# Side-chain replacements in a minibinder against RadC

The binder covers a largely helical surface of the Zymomonas DNA repair protein RadC, where hydrophobic side chains lie among arginines, and extends onto neighbouring strands and loops. It is an 80-residue minibinder that meets this surface mainly through its N-terminal loop and its second and third helices.

Target sequence: MKLSLAISDRQESRHHRGCVRCLEDAIGLFEWRFVGLKIEQVHIAYMTSEGNILAVIGENVGDHLMSYLDVRNILRHAIILSADSLIVAHNHPSGDPTPSYMDKETTRRLALVTRMAGIQLIDHLIFANKKCQSFHSIGLL

Starting binder sequence: MIYIDFNKNNPPYFIKLTKEHKEVILKALDGKPIKKEELEGFPEAVVDIIFVLIGLMKEEKGKSREEIAKILKERLKKIN

In silico complex, binder last:
């Protein structure tokens, strides 16, 4: 699977470049990646324990929802990158940012697997029609 | 807004790995066969972790497998 590495250029003029310290930073890192999409896509930020961005990698889930997220591939990338923490983001083309059952279940599985490796899943962001729902904000992470 | 330290309070997905759990995880990382009886009584979450690791070790080859397994073993030792 070919992956693209990108650093958000939208945040460089306003915040710490390559660093996530708050929810606003995380939203800015991901928001532009989902503009105009008609299908679900997933991006994962791999970061240090201090929130410095090591990479942002898109996951190819095709027409499949979050339920097909490749947790093994994410763990492999995190180990190779020496990541200490992750943020997962995806979009709902429907315009409803409410987490589905499968969004919650996949997030739970990812969090458990990465925690075993000392890697913390900081948040899961859902983007829908200019809205963002944070799992952390509602106690799901 | 500052993200809260997720490790201060038992987060919603916390699982405590026992010594028995860690022993079977180490076997998975070594590519050793795991008997059905060794998983008996394990929480489903621990079984899920073990199968993810079995799959990962099957996908990796040669030195990459060894390096990833080494790092995961080191990190596992640091988990309470």
């Amino acid at each position: 699977m070919k992956l693209s590495l990108a650093i958000s250029d939208r945040q460089e003029s306003r915040h710490h470049r390559g660093c996530v310290r708050c929810l606003e930073d995380a939203i800015g890192l991901f928001e532009w990646r989902f503009v105009g999409l008609k299908i679900e896509q997933v991006h994962i930020a791999y970061m240090t324990s201090e929130g410095n961005i090591l990479a942002v990698i898109g996951e190819n889930v095709g027409d499949h929802l979050m339920s097909y997220l490749d947790v093994r591939n994410i763990l492999r990338h995190a180990i190779i990158l020496s990541a200490d923490s992750l943020i997962v983001a995806h979009n709902h083309p429907s315009g409803d940012p409410t987490p589905s059952y499968m969004d919650k279940e996949t997030t739970r599985r990812l969090a458990l697997v990465t925690r075993m490796a000392g890697i913390q899943l900081i948040d899961h962001l859902i983007f829908a029609n200019k809205k963002c729902q944070s799992f952390h904000s509602i106690g799901l992470l | 807004m500052i993200y809260i330290d997720f490790n201060k309070n038992n987060p919603p997905y916390f699982i405590k790995l026992t010594k028995e759990h860690k022993e079977v995880i180490l076997k998975a990382l070594d590519g050793k066969p795991i008997k059905k009886e060794e998983l008996e009584g394990f929480p489903e979450a621990v079984v899920d972790i073990i199968f993810v690791l079995i799959g990962l070790m099957k996908e990796e080859k040669g030195k990459s497998r060894e390096e990833i397994a080494k790092i995961l073993k080191e990190r596992l030792k640091k988990i309470n």

All structures and outcomes here are computed, and none has been checked by experiment. Each variant is made from and compared with the reference, the best design so far, which at first is the starting binder.

## L to R at position 76

Q: What does L to R at position 76, in the binder's third helix, do?

A: Computed binding goes down sharply. L76 rests against target M116, whereas the arginine variant cannot be placed on the target with confidence. Losing a close hydrophobic fit is a plausible cause.

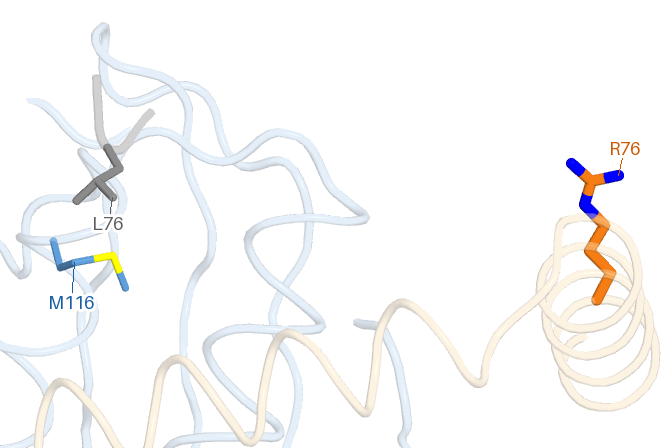
L to R at position 76 near target M116, with the old side chain gray, the new one orange and target residues blue, as in all close-ups. Only one of the repeated predictions is pictured each time, with dashes for its possible hydrogen bonds; the text counts only contacts that most of the models share.

## L to S at position 72

Q: How does L to S at position 72, in the same helix, fare?

A: It is predicted to be very harmful. Binder L72 touches target I79, and with serine no reliable complex emerges. A small polar side chain probably cannot supply leucine's packing.

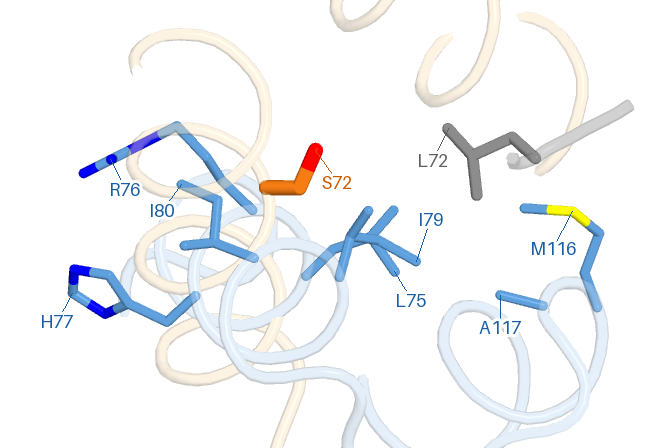
L to S at position 72, with target residues including L75, I79 and A117.

## L to M at position 76

Q: What follows from L to M at binder position 76?

A: Computed binding drops steeply. Leucine's contact with target M116 gives way to an uncertain binding arrangement. Since hydrophobic methionine fares badly just as arginine does, leucine's branched shape may matter as well as its oiliness.

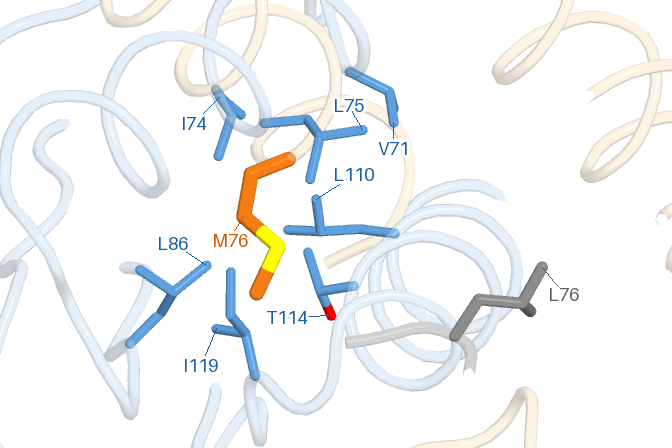
L to M at position 76, with target residues including L75, T114 and I119.

## I to Y at position 4

Q: What is the effect of I to Y at position 4, in the binder's N-terminal loop?

A: The replacement is predicted to be helpful, and this variant becomes the reference. Isoleucine has no lasting contact. Tyrosine nestles among target V20, R21, C22, L23, A26, I87, I122 and H136, hydrogen bonds to D123 and pairs its backbone with that of R21.

Nearby, binder Y3 gives up target L23, I122 and its hydrogen bond to D123, while binder M1, D5 and F6 gain contacts. The new ring appears to take over this pocket and anchor the loop better.

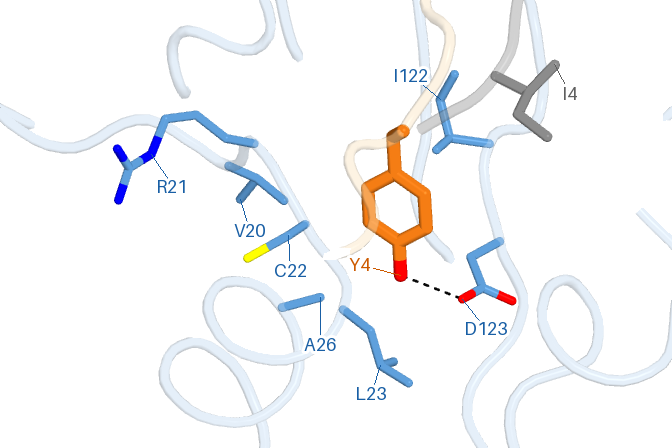
I to Y at position 4, with target residues including R21, L23, I122 and D123.

## I to K at position 71

Q: How does I to K at position 71, in the third helix, compare with the reference?

A: Computed binding goes up, and the lysine is carried forward. Isoleucine leans on target I79; lysine instead forms a salt bridge with target D84 and a hydrogen bond to the backbone of S82. A positive charge probably suits these oxygen partners, although contacts also shift elsewhere, including a new salt bridge from binder E44 to target R109.

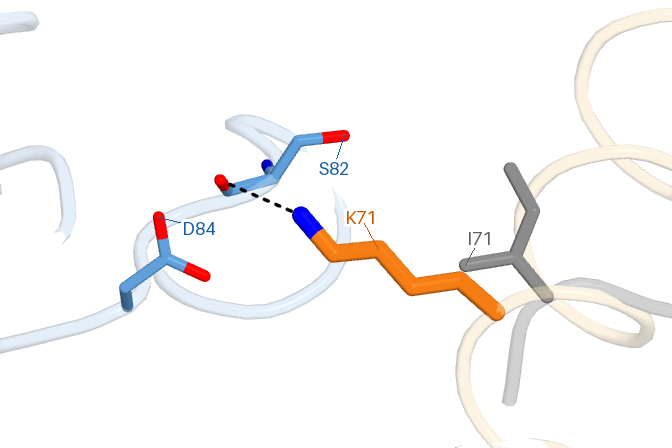
I to K at position 71, with target S82 and D84.

## R to L at position 75

Q: What happens with R to L at position 75, one turn further along?

A: This is predicted to be very harmful, so arginine stays. Binder R75 forms a salt bridge with target D84 and hydrogen bonds to the backbone of A83 and A117. Leucine still lies against target A117 and G118 but makes none of those polar links, which likely explains the loss.

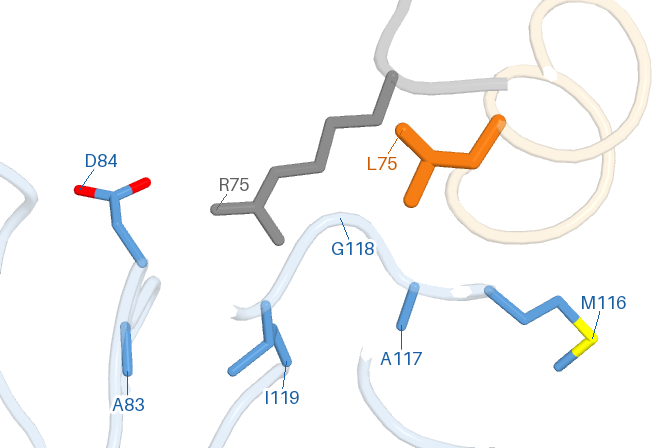
R to L at position 75, with target residues including A83, D84, A117 and G118.

## K to N at position 8

Q: How does K to N at position 8, in the N-terminal loop, turn out?

A: Computed binding stays about level, and the reference stands. Lysine hydrogen bonds to the backbone of target L141, while asparagine only grazes target R115 and Q120. That hydrogen bond seems to contribute little.

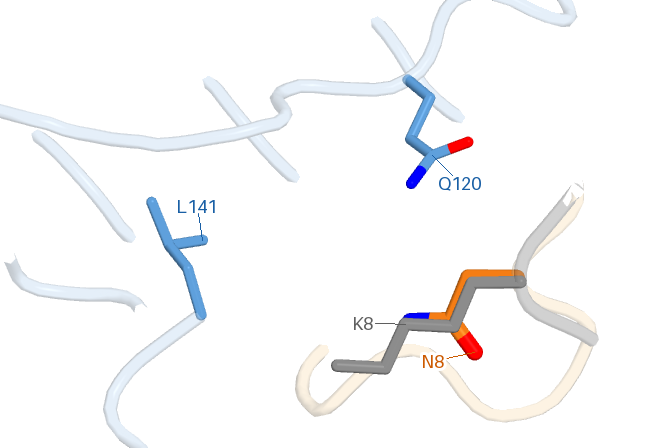
K to N at position 8, with target Q120 and L141.

## F to V at position 51

Q: What does F to V at position 51, in the second helix, do?

A: It is predicted to be harmless, but is not kept. Phenylalanine lies against target R72, and the shorter valine has no regular partner. Other contacts along the binder helix are both gained and lost, so the ring may be dispensable or its loss offset.

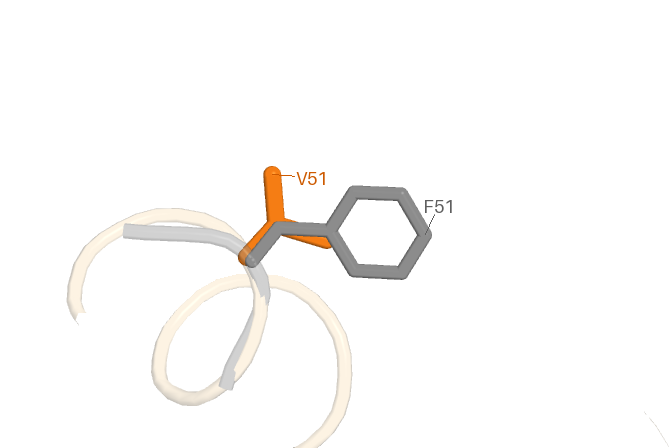
F to V at position 51, with no target residue near enough to draw.

## Y to I at position 4

Q: What comes of Y to I at binder position 4 in the current reference?

A: Computed binding goes down, and tyrosine is retained. Of the whole pocket, isoleucine reaches only target I122, and the hydrogen bonds to R21 and D123 disappear. Binder I2 and D5 also lose backbone hydrogen bonds, suggesting that the ring holds the surrounding loop in place.

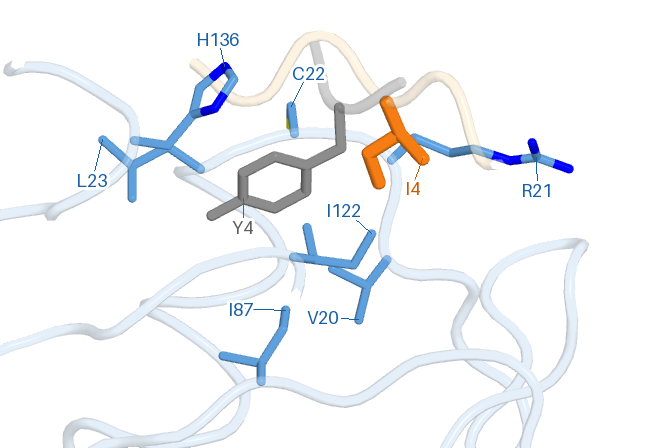
Y to I at position 4, with target residues including V20, R21, I122 and H136.

## K to T at position 8

Q: How does the binder respond to K to T at position 8?

A: The replacement is predicted to be harmless, and the reference is unchanged. Like asparagine, threonine gives up the hydrogen bond to target L141 and merely brushes R115 and Q120, again implying that lysine is not essential.

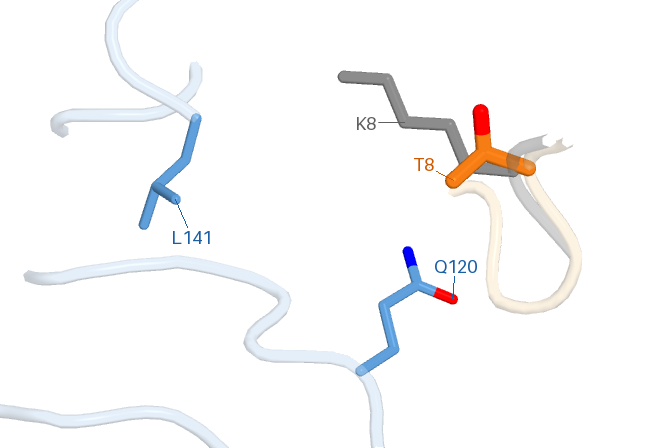
K to T at position 8, with target Q120 and L141.

## I to Y at position 49

Q: What is the result of I to Y at position 49, in the second helix?

A: Computed binding rises, making this variant the reference. Both side chains touch target L75, M116 and A117, so the contacts alone do not explain the gain. The larger ring may cover this hydrophobic patch more fully. The gain comes even though binder K71 loses its hydrogen bond to target S82.

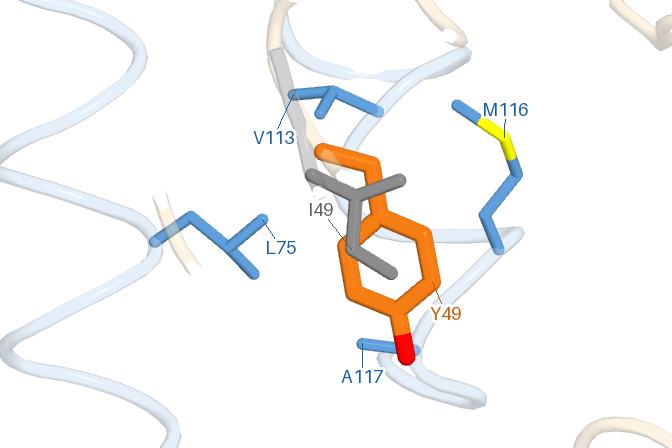
I to Y at position 49, with target L75, V113, M116 and A117.

## I to K at position 2

Q: How does I to K at position 2, near the binder's N-terminus, fare?

A: Computed binding hardly moves, and isoleucine stays. I2 touches target L23 and S137 and shares a backbone hydrogen bond with L23, whereas lysine just skims target C22 and L23. The tip of the chain apparently bears little load.

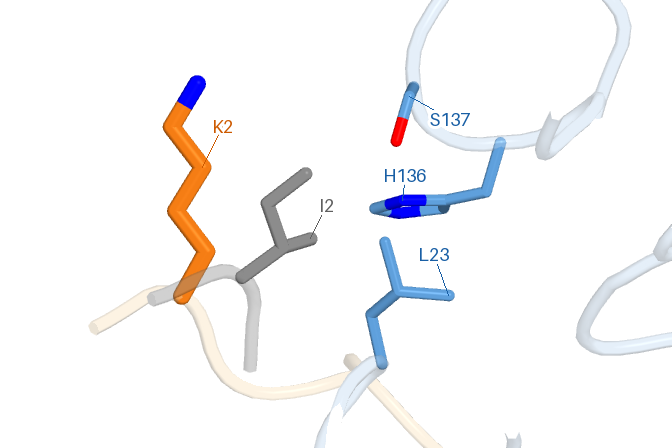
I to K at position 2, with target L23, H136 and S137.

## F to D at position 51

Q: What follows from F to D at binder position 51?

A: It is predicted to be harmless, with no gain to carry forward. Aspartate keeps phenylalanine's contact with target R72 and adds a salt bridge to it. The cost of stripping water from both charges may cancel their attraction.

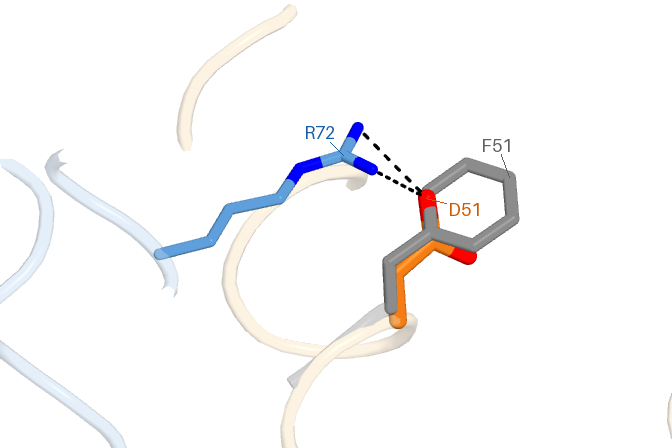
F to D at position 51, with target R72.

## Y to F at position 4

Q: What does Y to F at binder position 4, which removes a hydroxyl group, do?

A: Computed binding is about the same, and the reference keeps tyrosine. Phenylalanine loses the hydrogen bond to target D123 but preserves the pocket contacts and the backbone pairing with R21. Set beside the isoleucine result, this points to the aromatic ring as the important feature.

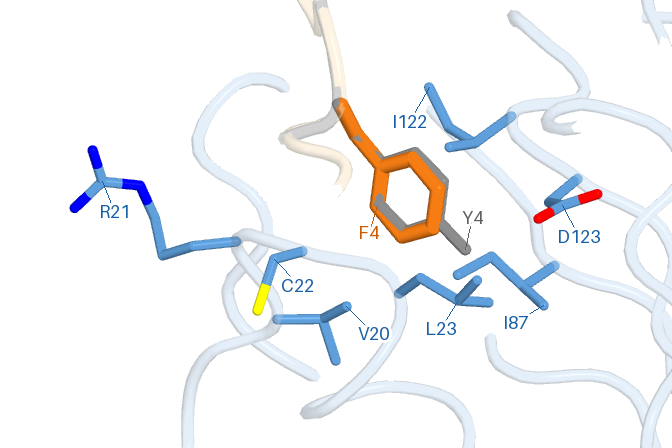
Y to F at position 4, with target residues including R21, I87, I122 and D123.

## N to E at position 9

Q: What happens with N to E at position 9, in the N-terminal loop?

A: The change is predicted to be neutral and is not adopted. Asparagine scarcely reaches target R115, and glutamate forms no lasting contact despite its complementary charge.

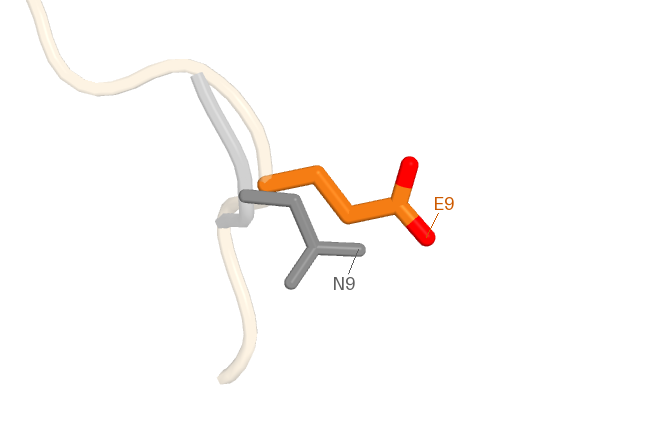
N to E at position 9, with no target residue close enough to show.

## Y to M at position 3

Q: How does Y to M at position 3, in the same loop, turn out?

A: Computed binding holds steady, and Y3 remains. In the reference this tyrosine touches only target C22; methionine touches both R21 and C22. With binder Y4 filling the pocket, a ring here seems unnecessary.

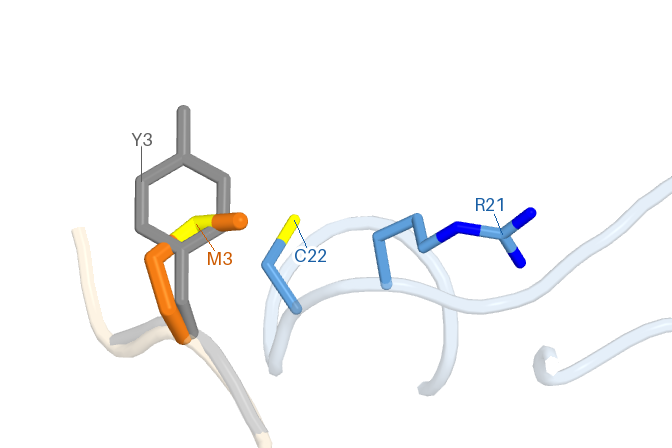
Y to M at position 3, with target R21 and C22.

## V to I at position 46

Q: What is the effect of V to I at position 46, in the second helix?

A: This replacement is predicted to be harmless, leaving the reference as it is. Both residues sit against target M116, and the extra carbon brings no evident benefit.

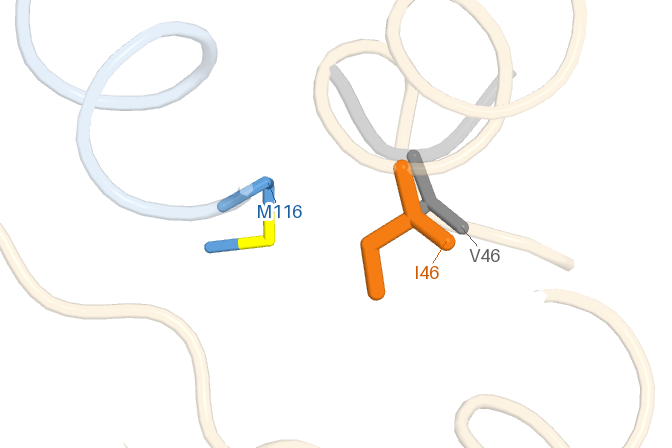
V to I at position 46, with target M116.

## Y to Q at position 13

Q: What comes of Y to Q at position 13, in the N-terminal loop?

A: Computed binding changes little, and tyrosine stays. Y13 lies against target R108, A111, L112 and L141 and hydrogen bonds to the backbone of L140, while glutamine has no stable partner. The contacts do not explain why this loss is tolerated.

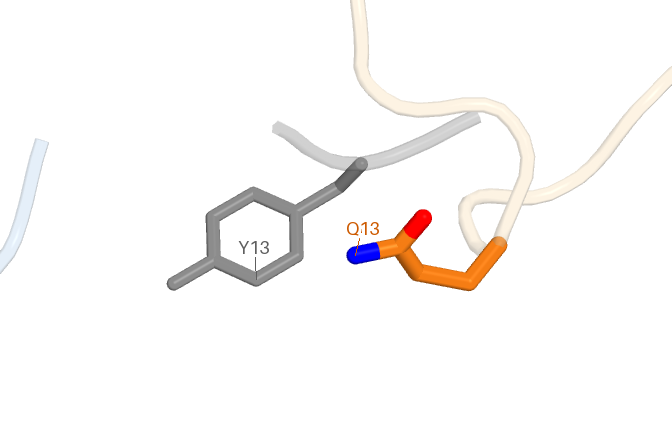
Y to Q at position 13, with no target residue near enough to appear.

## The best design

The best design combines I to Y at position 4, I to Y at position 49 and I to K at position 71. Its computed binding is far above that of the start, and its interface is modelled with confidence.

Final binder sequence: MIYYDFNKNNPPYFIKLTKEHKEVILKALDGKPIKKEELEGFPEAVVDYIFVLIGLMKEEKGKSREEIAKKLKERLKKIN

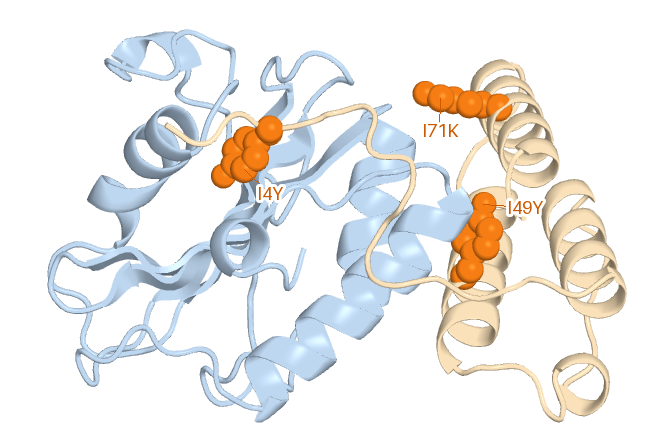
The whole final complex, with the target pale blue, the binder pale orange and side chains that differ from the start as orange spheres.

## What RadC wants from a binder

The predictions favor an aromatic ring, tyrosine or phenylalanine, at binder position 4, in the pocket lined by target V20, L23, I87, I122 and H136. They also favor tyrosine over isoleucine at binder position 49, against target L75, M116 and A117. In the binder's third helix, they favor positive side chains, K71 and R75, near target D84, and leucines at positions 72 and 76.

Binder positions 2, 3, 8, 9, 13, 46 and 51 tolerate the single replacements tried, without a predicted gain. The choices to avoid, according to the predictions, are isoleucine in place of the ring at position 4, serine at 72, leucine in place of the charge at 75, and either arginine or methionine at 76.